A nanobody against Trypanosoma glutathione-specific gamma-glutamylcyclotransferase

The surface this nanobody covers on the Trypanosoma glutathione-specific gamma-glutamylcyclotransferase is made mostly of two loops. One is rich in proline and carries arginine, while the other runs from acidic residues into a tyrosine, a leucine and a glycine. The structures are all computed, and every gain or loss in binding is a prediction drawn from them, with nothing measured.

Target sequence: MRAEKVTVSPAGEGAAPLFVFGYGSILWKQQFEYLRALPCCVHGYKRVFYQGSTDHRGVPARPGRVVTLLTCGDPEAWVGGVAFELPVEEEKREKILAQLDDRESGGYEREEVTLYDIKTHERLHLPPGAVCLCYRATEDNPEYLGEAKDEAIAEQILSCEGLSGPNSEYLFKLAEALRKLESADQHVFAVETAALHIMKAQNVPE

Starting nanobody: EVQLVESGGGVVQPGGSLRLSCVASRITYKIYMMAWYRQTPGNQRDWLATIAYKGVTYYADSVKGRFTVSRDNAKNTVYLQMNSLRPEDTALYYCRDQSGGYWGQGTLVTVSS

The two are predicted to dock like this:
Amino acid sequence: MRAEKVTVSPAGEGAAPLFVFGYGSILWKQQFEYLRALPCCVHGYKRVFYQGSTDHRGVPARPGRVVTLLTCGDPEAWVGGVAFELPVEEEKREKILAQLDDRESGGYEREEVTLYDIKTHERLHLPPGAVCLCYRATEDNPEYLGEAKDEAIAEQILSCEGLSGPNSEYLFKLAEALRKLESADQHVFAVETAALHIMKAQNVPE
Amino acid sequence: EVQLVESGGGVVQPGGSLRLSCVASRITYKIYMMAWYRQTPGNQRDWLATIAYKGVTYYADSVKGRFTVSRDNAKNTVYLQMNSLRPEDTALYYCRDQSGGYWGQGTLVTVSS
Repeated sequence: MRAEKVTVSPAGEGAAPLFVFGYGSILWKQQFEYLRALPCCVHGYKRVFYQGSTDHRGVPARPGRVVTLLTCGDPEAWVGGVAFELPVEEEKREKILAQLDDRESGGYEREEVTLYDIKTHERLHLPPGAVCLCYRATEDNPEYLGEAKDEAIAEQILSCEGLSGPNSEYLFKLAEALRKLESADQHVFAVETAALHIMKAQNVPE
Repeated sequence: EVQLVESGGGVVQPGGSLRLSCVASRITYKIYMMAWYRQTPGNQRDWLATIAYKGVTYYADSVKGRFTVSRDNAKNTVYLQMNSLRPEDTALYYCRDQSGGYWGQGTLVTVSS
């Protein structure tokens, strides 16, 4: 009896699902292929405009502000975002991860995160071996700016521009993306409100 | 409110050196990025150098190789070492807290032959 030649399926073989959690510019500017987008949240973090940008959203003379995730001591703290499932093909994954590593070369580092349902906050049960990666900057990042009042952050954002365009575009695109997710975020919306107030004061009608 | 006080300005001949200091007080948080600027009358402030908390530095092309920024985090002080000074370096020199957006009052540097 001739052994039947096994037809190798090019899809679905081998690798467990791989996700990337987007909480900043990835929410509207993926620039990579993905299989699906899963609204979700992470716990034990806060999203803050404490990371500097001397290239994409500012310059060394006038650093912009972009978001990062910081760990915090409240396990009930959470950040809404989207997990993007990468293609199953190892070659595509390697290219996308290399692209993201390069995009985040300003000192963002990978770590694994646990995903929760954005509405119920129950842990999502992913397939066995599934991993979700998150890129974040810490206080050790050489461009970390740290805490400032929301009004100071907003003023800085309104005055900065880099290779990717005005820092204000980043702020307003992020706020828009969070509204579409129906995700609460006190800090981002407080900064947006402050920026809108500054803009109105600068354009007082005559 | 962070308060920034510059010092070390003065009169120096061309080719001379000066070291400026900027002392931060009333600090309730780490000041992660500090910068030096200068201003001549009627002009915008020109950025010179930025230093991160961990010591990474950035320089404007116009001063690279002549000016060196450094910091002493234990003293909340940032320094600007200015070498090979020229008449065009005459200006009011400011430090700035890049995190909070606060400015010092400035210290005057005059380079004259």

Numbering is sequential along each chain and follows no antibody scheme. Each round changes the nanobody and compares the result with the parent sequence, meaning the best design so far.

Round 1. We begin with Y32F/M33H/R96Q/Q98W. In CDR1, Y32 lies on target Y144, L145 and G146, and M33 on P63, E143 and L145. In CDR3, R96 sits near the target's like-charged R62, while Q98 touches P63 and hydrogen-bonds to the A61 backbone. Relative to the parent sequence, the set is predicted to strongly disfavor complex formation and is dropped. The model cannot place the variant reliably, so no single change can be blamed.

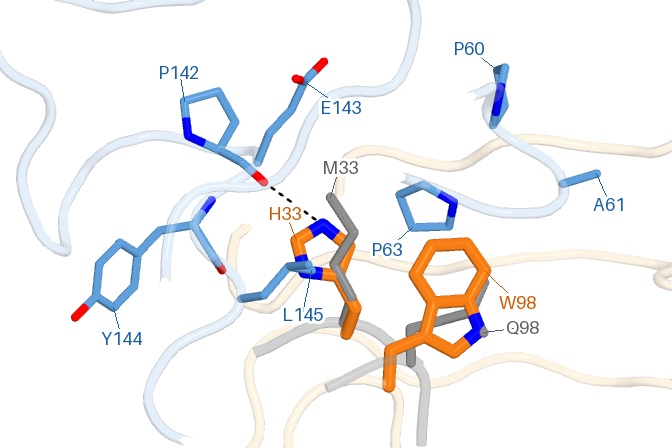
Q98W and M33H near target A61, P63, E143 and L145, with old side chains gray, new ones orange and target residues blue. The close-ups each come from a single predicted structure, whose polar contacts are dashed; the text goes by what most predictions agree on, which may be fewer bonds.

Round 2. Y32R/K54R/R96Y/S99T revisits positions 32 and 96 and adds two others. K54 in CDR2 forms a salt bridge with target D140, and S99 in CDR3 hydrogen-bonds to R65 through its own backbone, and also to the backbone of L145. In short, predicted binding is worse, and the parent sequence stays. R32 reaches the target's E139 backbone but leaves G146, R54 loses the salt bridge, and Y96 finds no stable partner. T99 keeps both bonds and Q98 gains one, which apparently does not make up the difference.

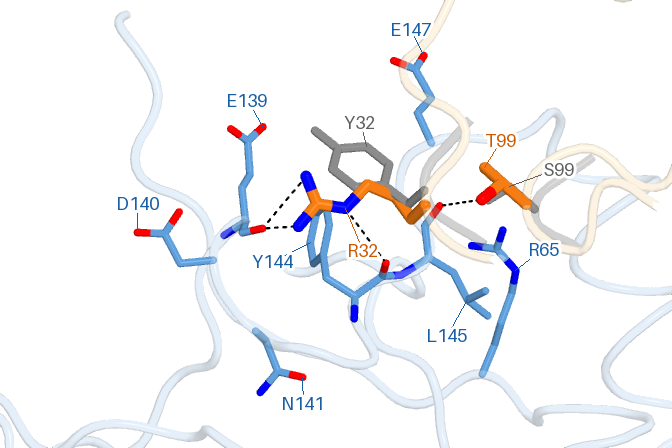
Y32R and S99T with target R65, E139, Y144 and L145.

Round 3. A52I enlarges a CDR2 alanine that rests against target P142. With it present, the nanobody's hold is predicted to loosen sharply, so alanine stays. No convincing complex emerges. A branched side chain probably cannot fit where a methyl group already meets the proline ring.

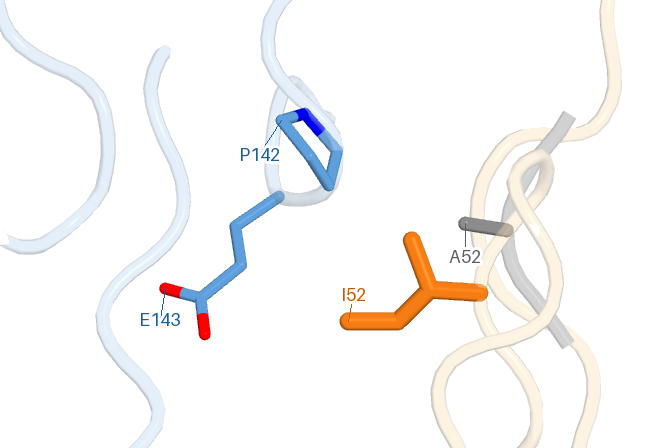
A52I beside target P142 and E143.

Round 4. Y32I replaces the ring lying across target Y144, L145 and G146. It appears highly detrimental to predicted binding and is discarded. The model settles on no clear binding mode. Isoleucine is hydrophobic but short and branched, and presumably cannot cover this stretch of loop as a flat ring does.

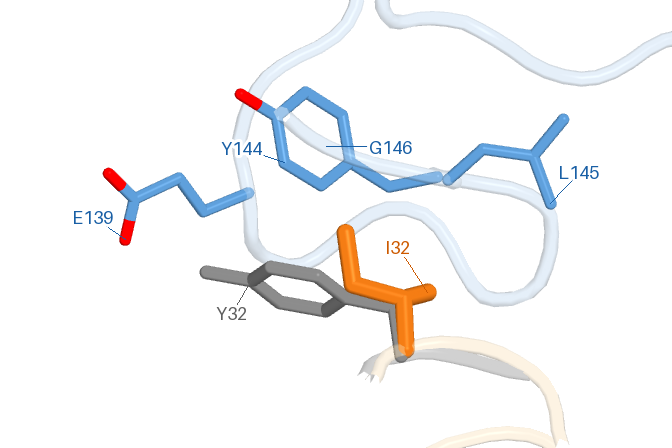
Y32I laid onto the earlier design's pose, with target Y144, L145 and G146.

Round 5. R96Y, now alone, replaces the arginine facing target R62. Incorporating it is expected to boost affinity, and the variant becomes the parent sequence. Y96 hydrogen-bonds to R62, and nearby Q98 gains a bond to the target's P60 backbone. Trading charge repulsion for a polar partner is the likely benefit, which the accompanying changes in round 2 seem to have masked.

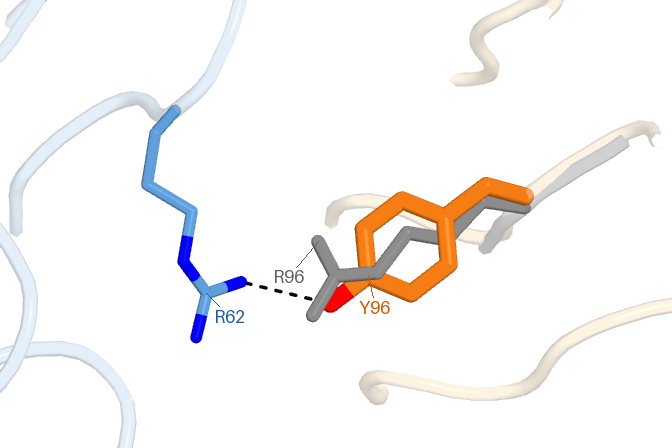
R96Y opposite target R62.

Round 6. Q98K alters the glutamine that now bonds to the backbone of target P60 and A61 and leans on P63. Against the parent sequence, predicted binding favors the parent by a wide margin, and Q98 stays. The variant has no dependable docked arrangement. A positive charge may be unwelcome against a proline and so close to target R62.

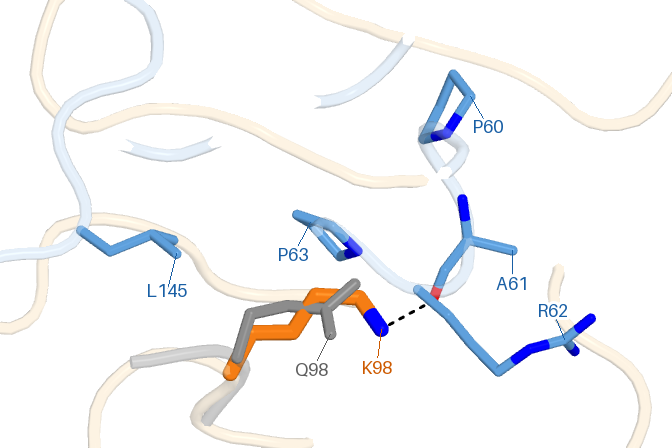
Q98K beside target P60, A61, R62 and P63.

Round 7. S99A removes the hydroxyl from the serine that bonds to target R65 and the L145 backbone. It seems to leave predicted complex formation about the same and is not adopted. A99 keeps the main-chain bond to R65 and trades the bond to L145 for simple packing. The hydroxyl therefore looks dispensable.

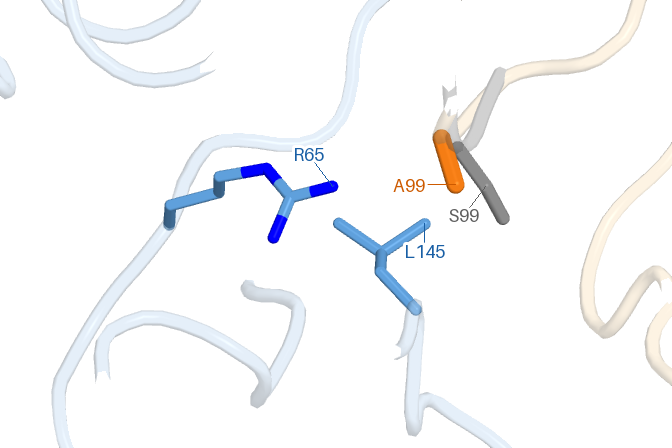
S99A with target R65 and L145.

Round 8. Y58F removes the hydroxyl from a CDR2 tyrosine that rests on target P60 and hydrogen-bonds to E143. The predicted result is weaker binding, so tyrosine is kept. F58 still covers P60 but cannot bond to the glutamate. Since only the hydroxyl differs, this is good evidence that its bond to the carboxylate contributes.

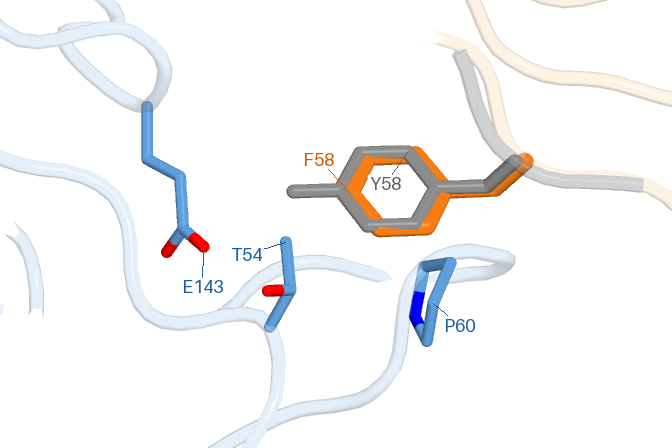
Y58F with target P60 and E143.

Round 9. Y29W/Y32R/K54A/S99R involves all three CDRs. Y29 only grazes target E147, Y32 covers Y144 through G146, K54 pairs with D140, and S99 bonds to R65 and L145. With these changes the modelled hold loosens greatly, and none is kept. No trustworthy structure results. Losing the ring at 32, removing a salt bridge and putting arginine beside target R65 are all plausible costs that this round cannot separate.

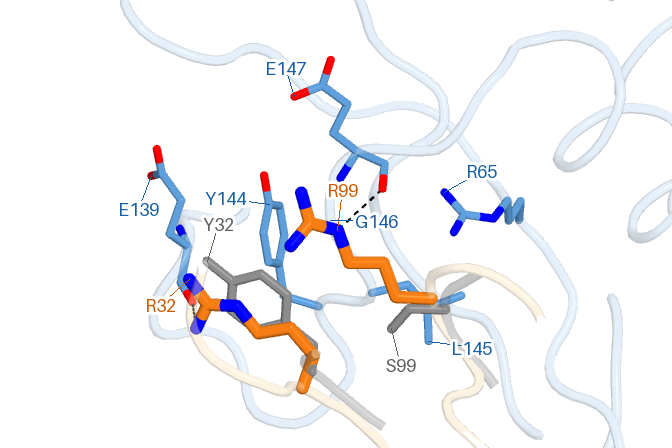
S99R and Y32R near target R65, Y144, L145 and G146.

Round 10. In Y32W/A52G/V56K/Q98L, Y32 starts on target Y144 through G146, A52 now just brushes P142, V56 rests on that proline, and Q98 bonds to P60 and A61 while touching P63. The combination appears beneficial to predicted binding, and all four enter the parent sequence. W32 extends its coverage to target E139, and K56 stays on P142 while adding a salt bridge to E143. G52 remains marginal, and L98 keeps P63 but gives up the glutamine's bonds. The wider ring and new charge pair could explain the gain, though neither is isolated here.

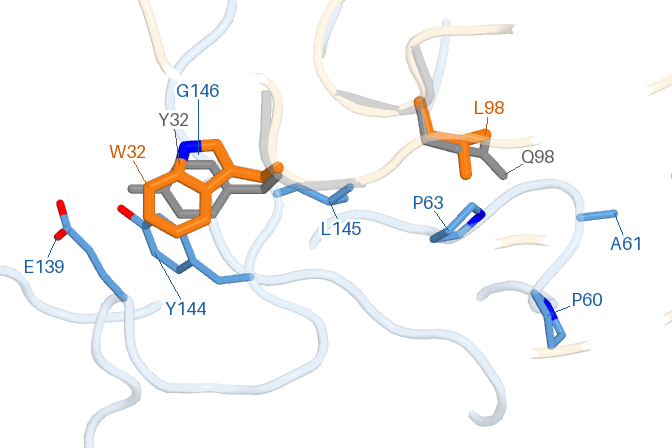
Q98L and Y32W with target P63, E139, Y144, L145 and G146.

Round 11. S99G removes the side chain from the serine bonded to target R65 and L145. It is predicted to raise affinity and is carried forward. G99 loses the bond to L145 but keeps its main-chain bond to R65, and the neighboring L98 backbone now bonds to Q156 on a target helix. Alanine gave no gain in the earlier background, so glycine's conformational freedom may be what lets CDR3 settle closer.

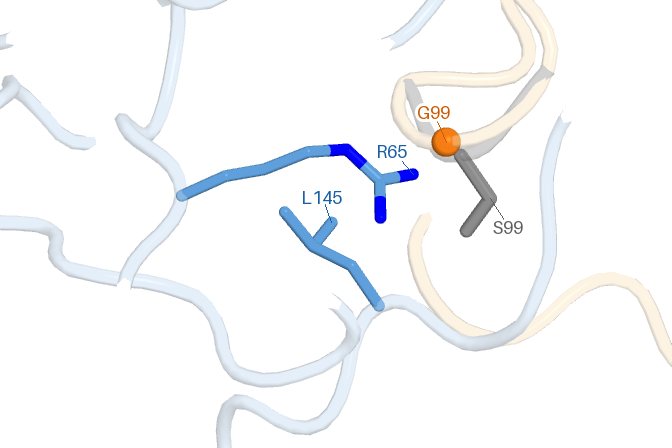
S99G with target R65 and L145.

Round 12. T50Y replaces a CDR2 threonine that hydrogen-bonds to the backbone of target P60. In predicted binding, the advantage goes heavily to the parent sequence, which stands. The model finds no reliable fit. Tyrosine also has a hydroxyl, but carries it much farther out, and the ring probably crowds the target loop.

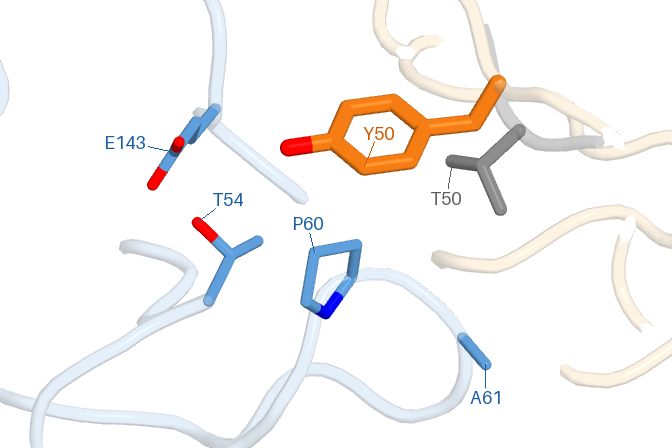
T50Y near target T54, P60 and A61.

Round 13. Y58M replaces the tyrosine that now contacts target T54, P60 and E143 and bonds to the last of these. Relative to the parent sequence, it is expected to strongly disfavor complex formation and is set aside. M58 reaches T54 and P60 but loses E143 entirely. With round 8, this suggests that both hydroxyl and rigid ring matter.

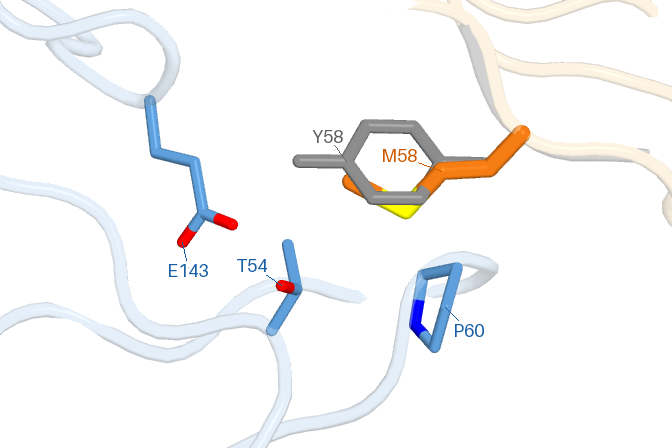
Y58M with target T54, P60 and E143.

Round 14. W32L shrinks the residue spanning target E139, Y144, L145 and G146. Computed binding is much worse, so tryptophan stays. L32 holds on to Y144 and L145 but misses the residues at either end. The breadth of the ring seems to count for more than hydrophobicity alone.

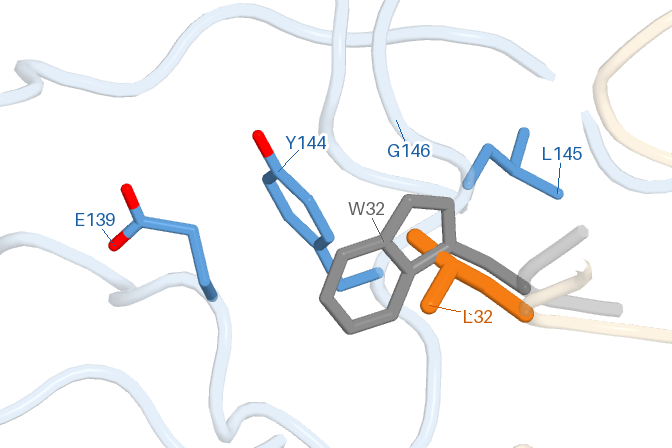
W32L with target E139, Y144, L145 and G146.

Round 15. W32I puts isoleucine in place of the same tryptophan, over the same four target residues. The hold is expected to loosen severely, and W32 is retained. As in round 4, the complex cannot be modelled with confidence. The gains elsewhere evidently do not compensate for losing the aromatic surface.

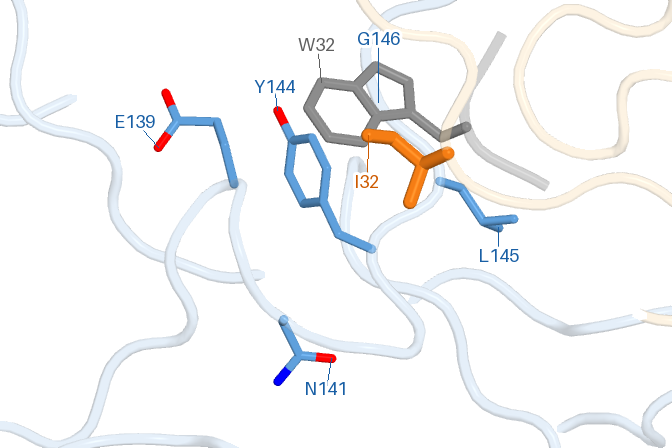
W32I with target E139, Y144, L145 and G146.

Round 16. G52A/K56S/L98I/G99P changes CDR2, where G52 skims target P142 and K56 pairs with E143, and CDR3, where L98 contacts P63 and Q156 and G99 bonds to R65. The set appears very damaging to predicted binding and is dropped. There is no credible complex to inspect. Serine cannot form the salt bridge and proline would stiffen CDR3, but their shares of the loss are unknown.

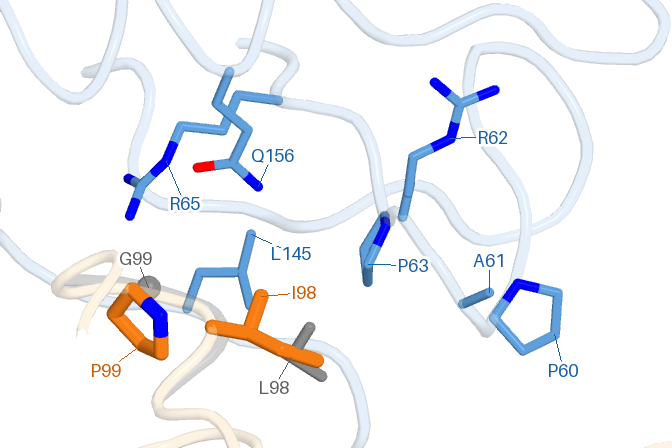
L98I and G99P near target P63, R65 and Q156.

Round 17. W32Y/K56G/Y58K/Y96R replaces the tryptophan on the target's Y144 loop, both residues bonded to E143, and the tyrosine bonded to R62. Incorporating these is predicted to reduce affinity greatly, so the parent sequence stays. Y32 no longer reaches E139, G56 makes no lasting contact, and R96 hardly meets A61. K58 bonds to T54 and pairs with E143, yet the unchanged M33, T50 and L98 each lose a contact. A new salt bridge apparently cannot offset such widespread loosening.

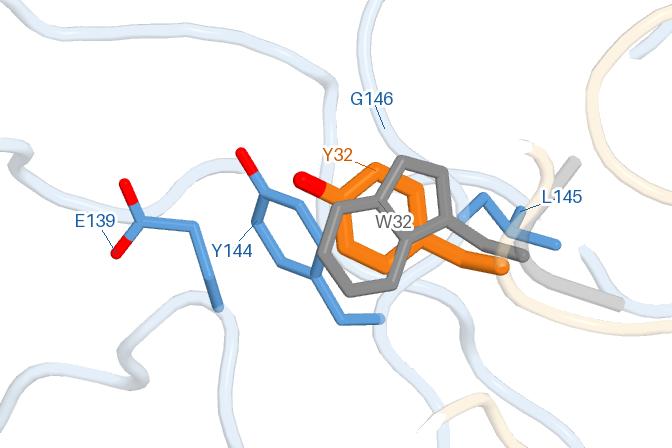
W32Y with target E139, Y144, L145 and G146.

Round 18. W32V/K56W/L98W/G99F exchanges the ring on the target's Y144 loop, the lysine paired with E143, and the CDR3 residues meeting P63, Q156 and R65. The predicted advantage lies far on the side of the parent sequence, which is kept. The variant cannot be placed with any certainty. Too little side chain at 32 and too much in CDR3 would fit earlier rounds, but the four changes remain entangled.

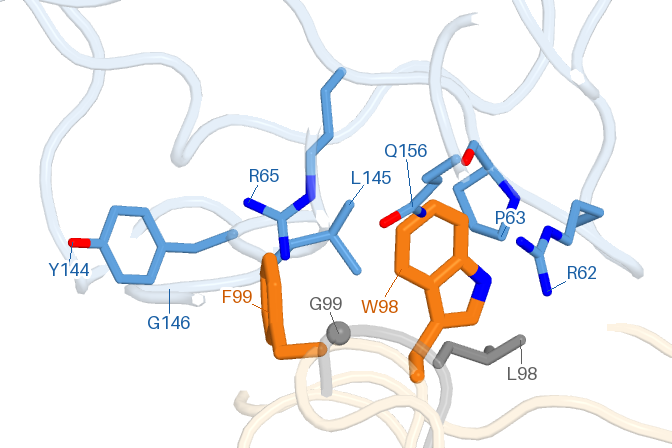
L98W and G99F laid onto the earlier design's pose, near target P63, R65 and Q156.

The best design is the one from round 11, carrying Y32W/A52G/V56K/R96Y/Q98L/S99G. Its interface is modelled with confidence, and it is predicted to bind far better than the starting nanobody.

Final sequence: EVQLVESGGGVVQPGGSLRLSCVASRITYKIWMMAWYRQTPGNQRDWLATIGYKGKTYYADSVKGRFTVSRDNAKNTVYLQMNSLRPEDTALYYCYDLGGGYWGQGTLVTVSS

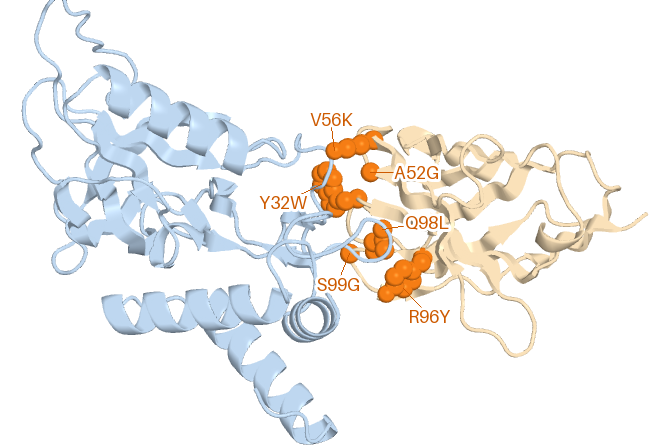
The final complex, with the target pale blue, the nanobody pale orange and side chains that differ from the start as orange spheres.

Against the target's acidic loop, the predictions favor a broad aromatic at nanobody position 32 and a tyrosine at 58 whose hydroxyl reaches E143. Lysines at 54 and 56 pair with target D140 and E143, though neither was tested alone. Against the proline-rich loop, they favor tyrosine at 96 facing R62 and a small hydrogen-bonding residue at 50. Leucine at 98 is accommodated on P63, and glycine is preferred at 99, where the main chain bonds to R65. The nanobody's M33, Y37 and W47 complete the contact surface, with their individual contributions untested.

The predictions argue against aliphatic replacements for the rings at 32 and 58, bulk at 50 or 52, and positive charge at 96 or 98. In these models, positive charge belongs opposite the target's acidic residues and away from its arginines.